Scientist: The target is a cyclic nucleotide-binding domain-containing protein from Rhodobacterales, with this sequence: MAHQTIRDILADHPAFLGFDGAALDLIAGCGRNMRYRAGELLFREGDAAETVVILRHGDAAIELAAPGRGPLRVESLHPGDIVDWSWLLPPCRAMSDARAVTDVAAIALDARCVLDKCDEHTELGYRLFRLWLPHLARRVRMQRLQLLDLYGAHAR

The starting design is an 87-residue minibinder: GPNFPEPEVFYNPGKSVNVVGWGTNLLVKYKDGKATVTLSIKEGKKTEKHTFVVPAEKADEFIELAVKYADKPPKELLAAVEKLAAQ

Computed backbone of the complex, before any changes:
Amino acid sequence: MAHQTIRDILADHPAFLGFDGAALDLIAGCGRNMRYRAGELLFREGDAAETVVILRHGDAAIELAAPGRGPLRVESLHPGDIVDWSWLLPPCRAMSDARAVTDVAAIALDARCVLDKCDEHTELGYRLFRLWLPHLARRVRMQRLQLLDLYGAHAR
Amino acid sequence: GPNFPEPEVFYNPGKSVNVVGWGTNLLVKYKDGKATVTLSIKEGKKTEKHTFVVPAEKADEFIELAVKYADKPPKELLAAVEKLAAQ
């Protein structure tokens, strides 16, 4: 019988660096593990964004539909990344497709469960979002740099 | 790769067990002497979710089915789970 705890998986994951055991137990109660074969969708644009998806292994991509063309990969995601943030933004609908580029193992946390735990345990909520907010900020920065490169190429 | 043994079993002690296969994902959550069994299966490009509430003492049987059927067509696990839940 394989014996793995979700708590131990979270403890080793960059998205939860520095959390103590009690905090990890609360979050683990919201979680399950998922896997996707290369090419499978993690979610589709427009889906209800009910899950925080966090990559453990493998690579994924954010894809946007282009009229008259196949999907465009606009972002590459790697182990340690939180796949998207639509679960925080009303109307809480996925704003893109997400697709496994390789075989992917992920942690899936029920977003309502996580948010309710954070509301009930405000110190946990502060620590969690203090840890997660830099991840979001770095992705915004990287997207801005990519946009600048694209405009530079067009201005030529 | 070697990080994806088939099937994988994860648990929160006393709270939940999660069995992860290719195309199947079974989650058992325990509360108040009962087990809520949620089975997710891939059918083409769609994922179907099926939920069953059973006595907690039956949970191991569902877990064993998910392990046994992890590399079989997902609908076969669904049929087996439905039969077990009806008992």
């Amino acid at each position: 019988m394989a014996h793995q705890t979700i708590r131990d998986i979270l403890a080793d994951h960059p998205a939860f660096l520095g959390f103590d055991g009690a905090a990890l137990d609360l979050i683990a109660g919201c979680g399950r593990n998922m896997r996707y074969r290369a090419g499978e969708l993690l979610f589709r644009e427009g889906d209800a964004a009910e899950t925080v998806v966090i990559l453990r292994h493998g690579d994924a991509a954010i894809e946007l539909a282009a009229p008259g063309r196949g999907p465009l990969r606009v972002e590459s995601l790697h182990p340690g990344d939180i796949v998207d943030w639509s679960w925080l933004l009303p109307p809480c609908r996925a704003m893109s497709d997400a697709r496994a580029v390789t075989d992917v193992a992920a942690i899936a946390l029920d977003a309502r469960c996580v948010l309710d735990k954070c509301d009930e345990h405000t110190e946990l909520g502060y620590r969690l979002f203090r840890l997660w907010l830099p991840h979001l900020a770095r992705r915004v920065r990287m997207q801005r740099l990519q946009l600048l490169d694209l405009y530079g190429a067009h201005a030529r | 790769g070697p990080n994806f043994p088939e099937p994988e079993v994860f648990y929160n002690p006393g709270k939940s067990v999660n069995v992860v296969g290719w195309g199947t994902n079974l989650l058992v959550k325990y509360k108040d002497g009962k087990a809520t069994v949620t089975l997710s299966i891939k059918e083409g490009k769609k994922t179907e979710k099926h939920t069953f509430v059973v006595p907690a003492e039956k949970a191991d049987e569902f877990i064993e089915l998910a392990v046994k059927y992890a590399d079989k067509p997902p609908k076969e696990l669904l049929a087996a789970v439905e039969k077990l839940a009806a008992q």

How does it sit on the target?

Colleague: The structures and binding effects are all computed, so experiments might show otherwise. The binder's first strand pairs with the target's N-terminal segment, through backbone hydrogen bonds from binder Tyr11 to target Gln4 and Ile6. Its second and third strands meet the target strand running from Arg32 to Tyr36. From the binder's loops, Phe4 and Trp22 both rest against target Arg35, which also forms salt bridges with binder Glu6 and Glu8. This design is the reference until a candidate outranks it.

Scientist: What happens with N3Y/W22H?

Colleague: Predicted affinity falls. Both are binder loop positions. Asn3 has no stable partner, whereas Trp22 lies against target Arg35, Tyr36, Arg37 and Asp103. The candidate has no reliable placement on the target. Histidine may cover too little of that patch, though the effects of the two edits cannot be separated.

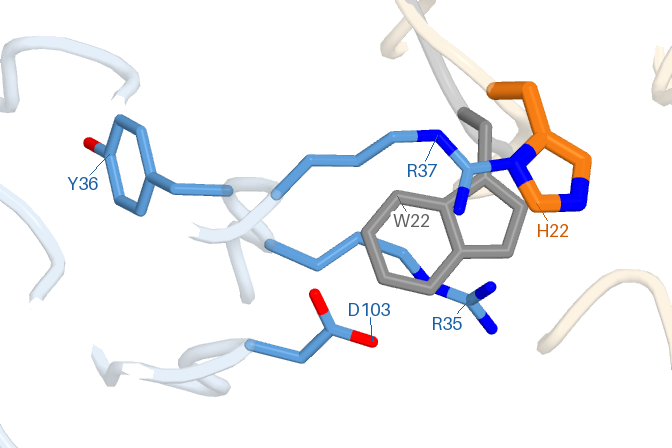
W22H is overlaid on the reference pose, with the old side chain gray, the new one orange, and target Arg35, Tyr36, Arg37 and Asp103 blue. In every panel, a dashed line is a polar contact in that particular model; the text goes by what most predictions agree on, which may be fewer bonds.

Scientist: And N25I/L27I, in the third strand?

Colleague: That pair is predicted to diminish binding. In the reference, binder Asn25 hydrogen-bonds to the backbone of target Asn33, and binder Leu27 leans on target Arg32. An isoleucine side chain cannot make that hydrogen bond, and it branches earlier than leucine. Either change could matter, and the new contacts are uncertain.

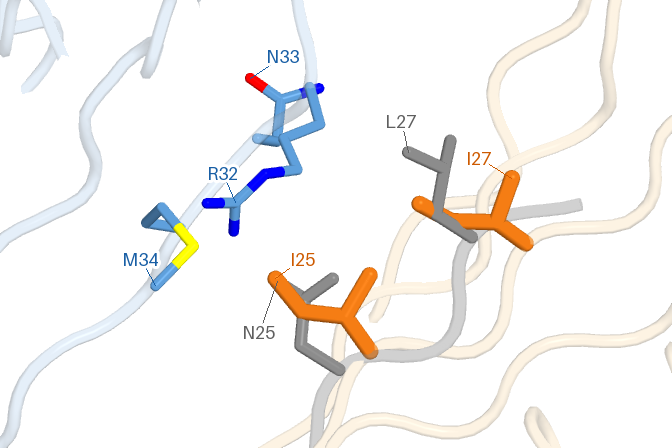
N25I/L27I is shown with target Arg32, Asn33 and Met34.

Scientist: What about W22F alone?

Colleague: Predicted affinity falls, and no dependable pose emerges. This time the loss belongs to binder position 22. Phenylalanine is aromatic but lacks tryptophan's second ring and its NH, which suggests that aromatic character alone is not enough beside target Arg35 and Arg37.

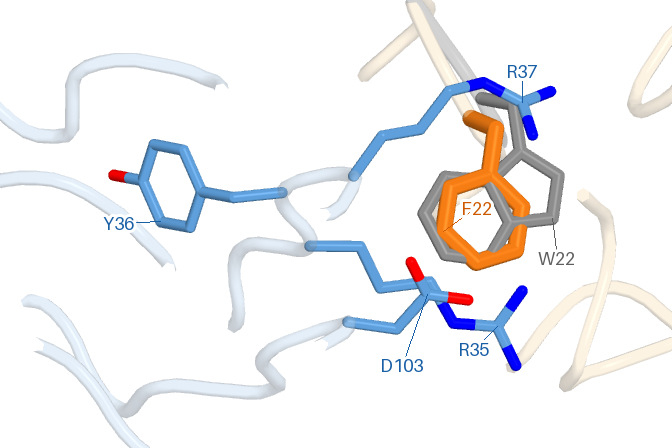
W22F appears beside target Arg35, Tyr36, Arg37 and Asp103.

Scientist: How does N18D/K42H compare?

Colleague: It is predicted to diminish binding. Binder Asn18, in the second strand, touches target Arg32 and hydrogen-bonds to the backbone of target Asn33. Binder Lys42, in the fourth, only grazes target Tyr36, Glu40 and Leu41. Aspartate lacks the amide's hydrogen-bond donor, a plausible cost, but with paired edits and an unresolved pose the cause stays open.

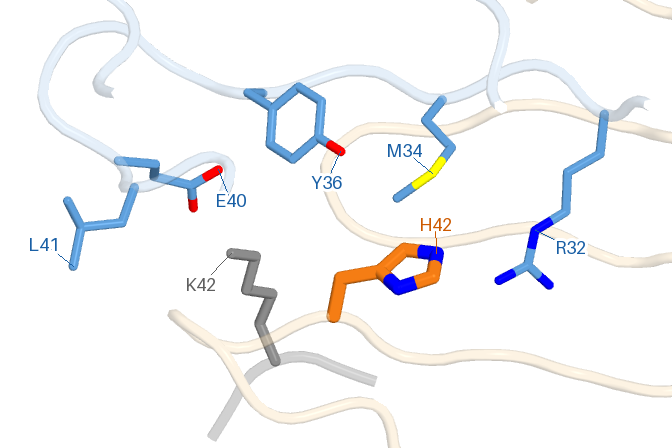
K42H is drawn with target Arg32, Met34, Tyr36, Glu40 and Leu41.

Scientist: What does W22Y do?

Colleague: Predicted affinity falls, with no trustworthy geometry for the complex. Tyrosine offers a ring and a hydrogen-bond donor, yet apparently cannot stand in for binder Trp22. I would infer that the broad indole suits this patch, since arginine side chains often lie well along large aromatic faces.

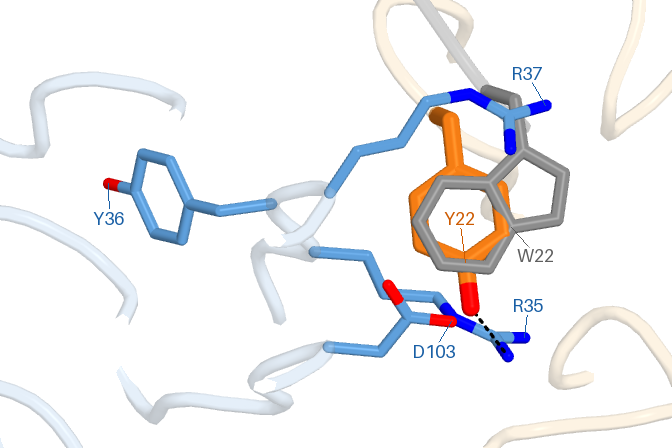
W22Y is shown among target Arg35, Tyr36, Arg37 and Asp103.

Scientist: And the combination E6P/W22L?

Colleague: This is predicted to diminish binding, so the starting design remains the reference. Proline removes the charge that binder Glu6 pairs with target Arg35, and it restricts the loop. Leucine replaces the flat surface of binder Trp22 with a smaller aliphatic one. Both could contribute, though where the candidate sits is unclear.

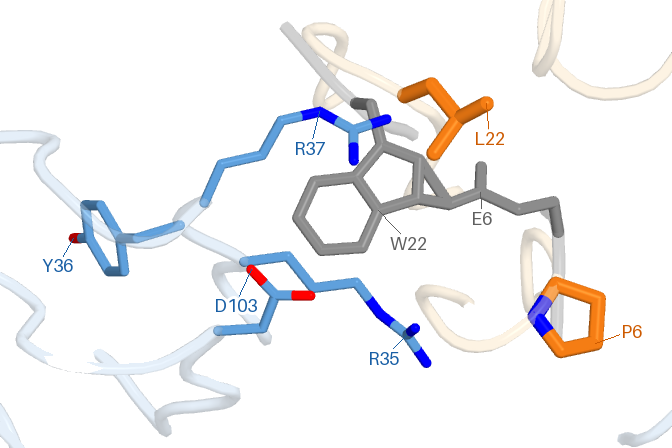
E6P/W22L appears with target Arg35, Tyr36, Arg37 and Asp103.

Scientist: What comes of F10T/K45E?

Colleague: Predicted affinity rises, and this candidate becomes the reference. In the binder's first strand, Phe10 contacts target Gln4, Ile9 and Asn33, while the smaller Thr10 meets Gln4 and Ile6. In a binder loop, Lys45 only brushes target Arg44, while Glu45 forms salt bridges with target Arg44 and Arg99.

Nearby, binder Glu8 trades target Arg35 for a salt bridge with Arg56 and a hydrogen bond to Asn33. Target His3 gains contact with binder Val9 but loses its hydrogen bond from binder Tyr11. The charge reversal plausibly turns repulsion into attraction, and threonine suits a strand, but neither edit can take the credit alone.

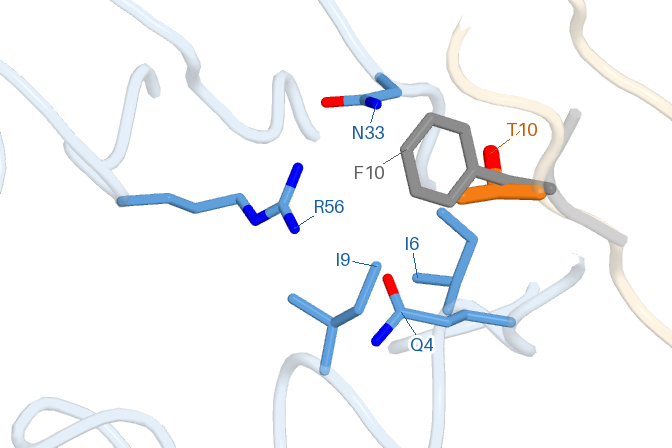
F10T is drawn with target Gln4, Ile6, Ile9, Asn33 and Arg56.

Scientist: On that reference, how does V9E/V67M fare?

Colleague: Predicted affinity falls steeply. Binder Val9 touches target Met1 and His3 and pairs its backbone with target Gln4. Binder Val67, in the first helix, also touches target Met1. Glutamate might unsettle the strand pairing, or the longer methionine might crowd it, but there is no firm pose to distinguish these ideas.

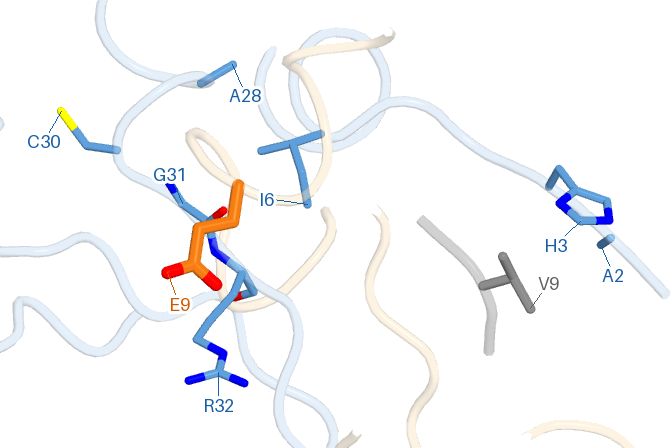
V9E is overlaid on the reference pose, with target residues including His3, Ile6, Ala28 and Arg32.

Scientist: What about N18L?

Colleague: It is predicted to diminish binding greatly. Binder Asn18 now lies against target Arg32 and Asn33, still hydrogen-bonding to the latter's backbone. Leucine is similar in size but has no polar group. Its own contacts are undetermined, so the missing hydrogen bond is a likely explanation only.

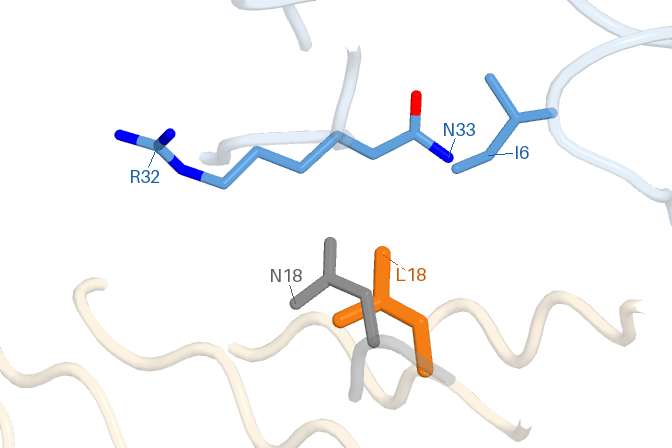
N18L is shown near target Ile6, Arg32 and Asn33.

Scientist: And L27Q?

Colleague: Predicted affinity falls sharply, and the candidate cannot be placed with confidence. Binder Leu27 offers a nonpolar surface to target Arg32, whose side chain has a hydrocarbon stem. Polar glutamine may serve less well there, or may give poorer support to the binder's own sheet.

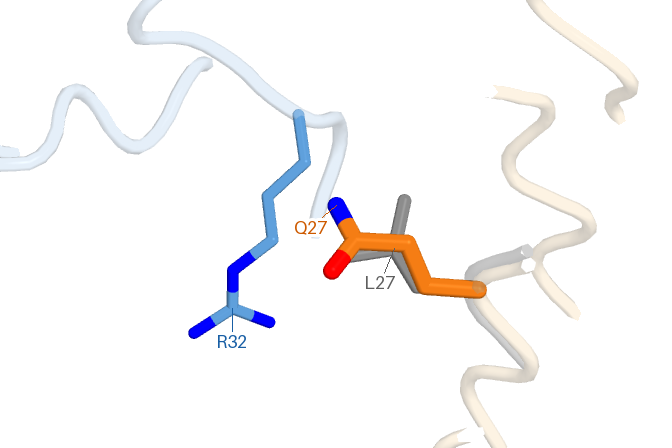
L27Q appears beside target Arg32.

Scientist: What is the effect of V20Q?

Colleague: The edit is predicted to diminish binding. Like the valine it replaces in the second strand, binder Gln20 rests on target Asn33, Met34 and Arg35. Binder Glu8, through its backbone, and Thr10 gain hydrogen bonds to target Asn33, while binder Asn12 and Leu27 lose touch with target Ile6 and Arg32, respectively. The longer side chain seems to be accommodated at some cost to the surrounding fit.

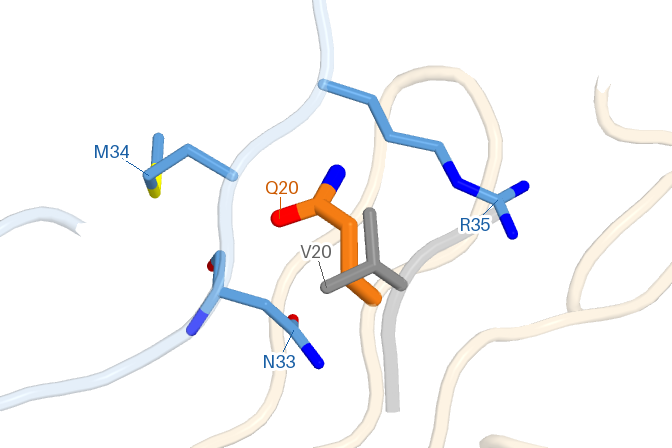
V20Q is drawn with target Asn33, Met34 and Arg35.

Scientist: And V20N, at the same position?

Colleague: Here predicted affinity falls a long way, with no settled pose. Binder Val20 is compact, nonpolar and branched at its beta carbon, which suits a strand lying against another surface. Asparagine is polar and less inclined to form strands, so similar size is probably not sufficient.

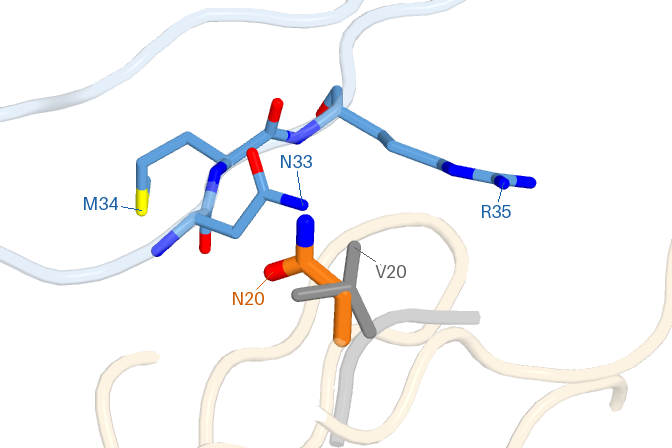
V20N is shown beside target Asn33, Met34 and Arg35.

Scientist: How does F4Y/N12K do?

Colleague: The pair is predicted to diminish binding severely. Binder Phe4 nestles among target Arg35, His57, Asp103, Val104 and Ala105. Binder Asn12, in the first strand, touches target Ile6 and hydrogen-bonds to the backbone of target Ala28. The added hydroxyl may not fit, and lysine brings positive charge toward an arginine-rich face. Without a credible pose or separate edits, both remain possibilities.

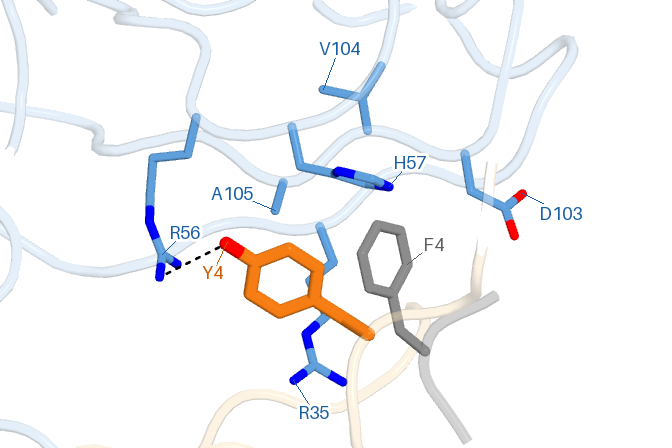
F4Y appears with target Arg35, Arg56, His57, Asp103, Val104 and Ala105.

Scientist: What happens with N18Y?

Colleague: Predicted affinity falls heavily, and the arrangement becomes uncertain. Tyrosine can hydrogen-bond, but its hydroxyl lies much farther out than the amide of binder Asn18. Together with the aspartate and leucine candidates, this suggests that the backbone of target Asn33 is best met by a short amide.

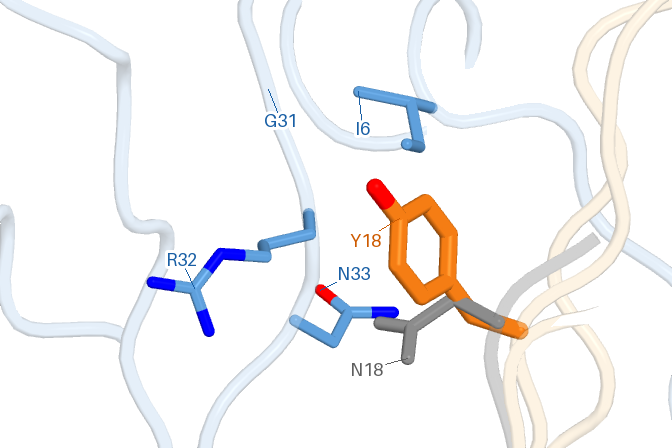
N18Y is drawn near target Ile6, Gly31, Arg32 and Asn33.

Scientist: And F4E/V9F?

Colleague: A large fall in affinity is predicted. Glutamate removes the ring of binder Phe4 and would put a negative charge near target Asp103. Phenylalanine adds bulk where binder Val9 meets the target's N-terminal segment. Either could be disruptive, and the modelled placement is too doubtful to say which.

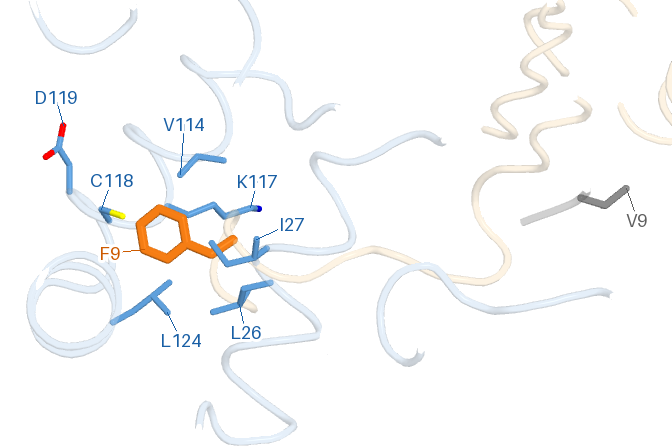
V9F is overlaid on the reference pose, with target residues including Leu26, Ile27, Val114 and Cys118.

Scientist: What does V20L give?

Colleague: It is predicted to diminish binding drastically, leaving no clear pose against target Asn33, Met34 and Arg35. Leucine is nonpolar like binder Val20, but it is longer and, like glutamine and asparagine, lacks beta branching. Valine's shape therefore appears to matter. The contacts do not explain why glutamine is tolerated better than the other two.

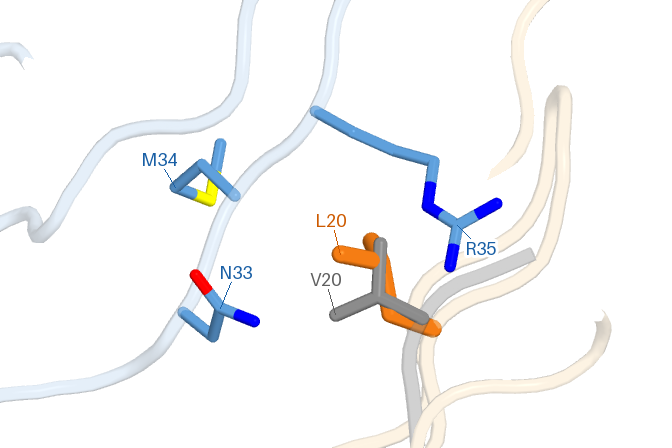
V20L appears with target Asn33, Met34 and Arg35.

Scientist: How about N25E?

Colleague: Predicted affinity rises, and the edit joins F10T/K45E in the reference. Binder Asn25 hydrogen-bonds to the backbone of target Asn33, whereas Glu25 forms a salt bridge with target Arg32. Binder Asn12 also gains a hydrogen bond to the backbone of target Gly31, while binder Asn18 and Leu27 no longer rest on Arg32. Pairing that arginine's charge seems to be worth more than the contacts given up.

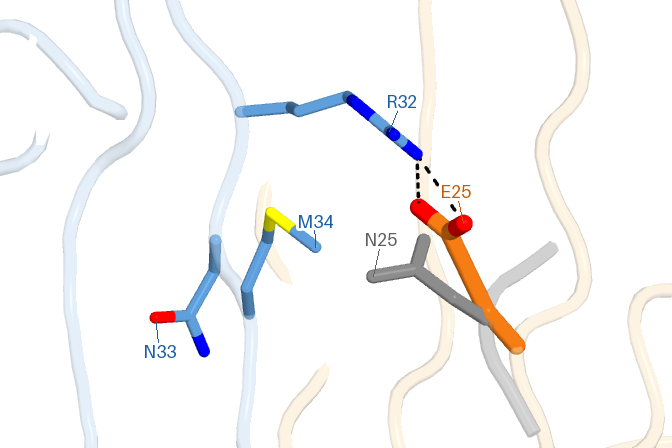
N25E is shown with target Arg32, Asn33 and Met34.

Scientist: What happens with G23D?

Colleague: It is predicted to boost binding greatly, and it is carried forward. Binder Gly23, next to Trp22 in the loop, has no lasting target contact, while Asp23 forms a salt bridge with target Arg37. Binder Lys42 also settles against target Glu40, and binder Thr10 loses contact with target Ile6. The gain probably comes from adding a charge pair at an unused position while keeping the tryptophan in place.

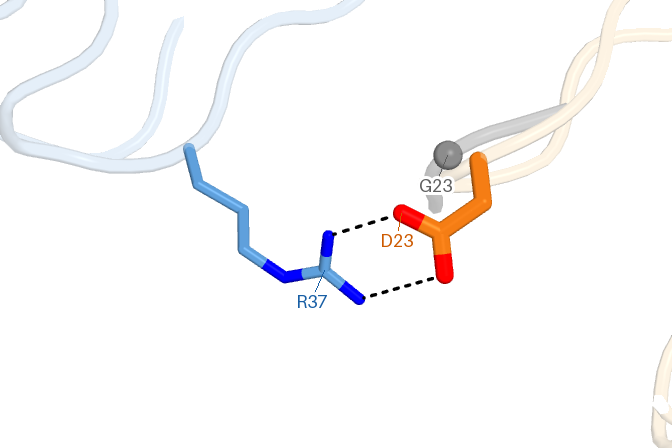
G23D is drawn beside target Arg37.

Scientist: Which design ranks best overall?

Colleague: The one carrying F10T/G23D/N25E/K45E, with predicted affinity far above the start and a confidently modelled interface. Its sequence is: GPNFPEPEVTYNPGKSVNVVGWDTELLVKYKDGKATVTLSIKEGEKTEKHTFVVPAEKADEFIELAVKYADKPPKELLAAVEKLAAQ

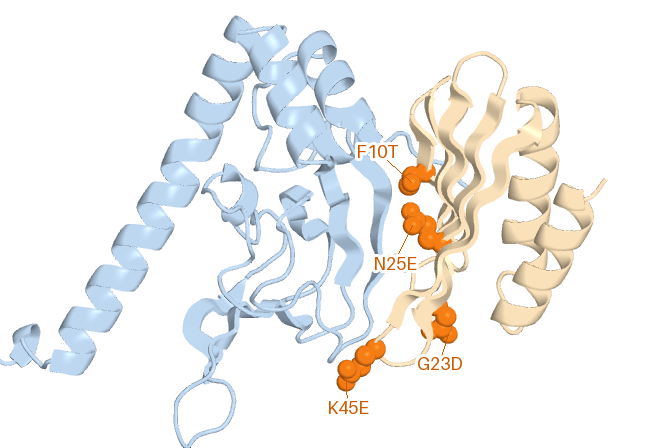
The whole final complex shows the target in pale blue and the binder in pale orange, with side chains that differ from the start as orange spheres.

Scientist: So what does this target want from a binder?

Colleague: The predictions favor acidic side chains within reach of its arginines. Binder Asp23 pairs with target Arg37, and binder Glu25 with target Arg32, each supported by a single edit. Binder Glu45 pairs with target Arg44, and binder Glu8 with target Arg35 and Arg56, though their separate contributions are unknown.

They also favor keeping the binder's close-fitting center: a broad indole at Trp22, a small beta-branched side chain at Val20, and a short amide at Asn18 for the target's backbone. Leucine is preferred to glutamine at binder position 27, although its target contact is absent from the best design. Binder Phe4, Val9 and Asn12 look worth keeping on the weaker evidence of paired edits, as does the backbone pairing at Tyr11 on structural grounds.

The changes to avoid are shrinking the tryptophan, reshaping Val20, replacing the Asn18 amide, and adding acid indiscriminately, since candidates with it at binder positions 4, 9 or 18 all lose predicted affinity. Negative charge is favored where it can reach an arginine and leave that center intact.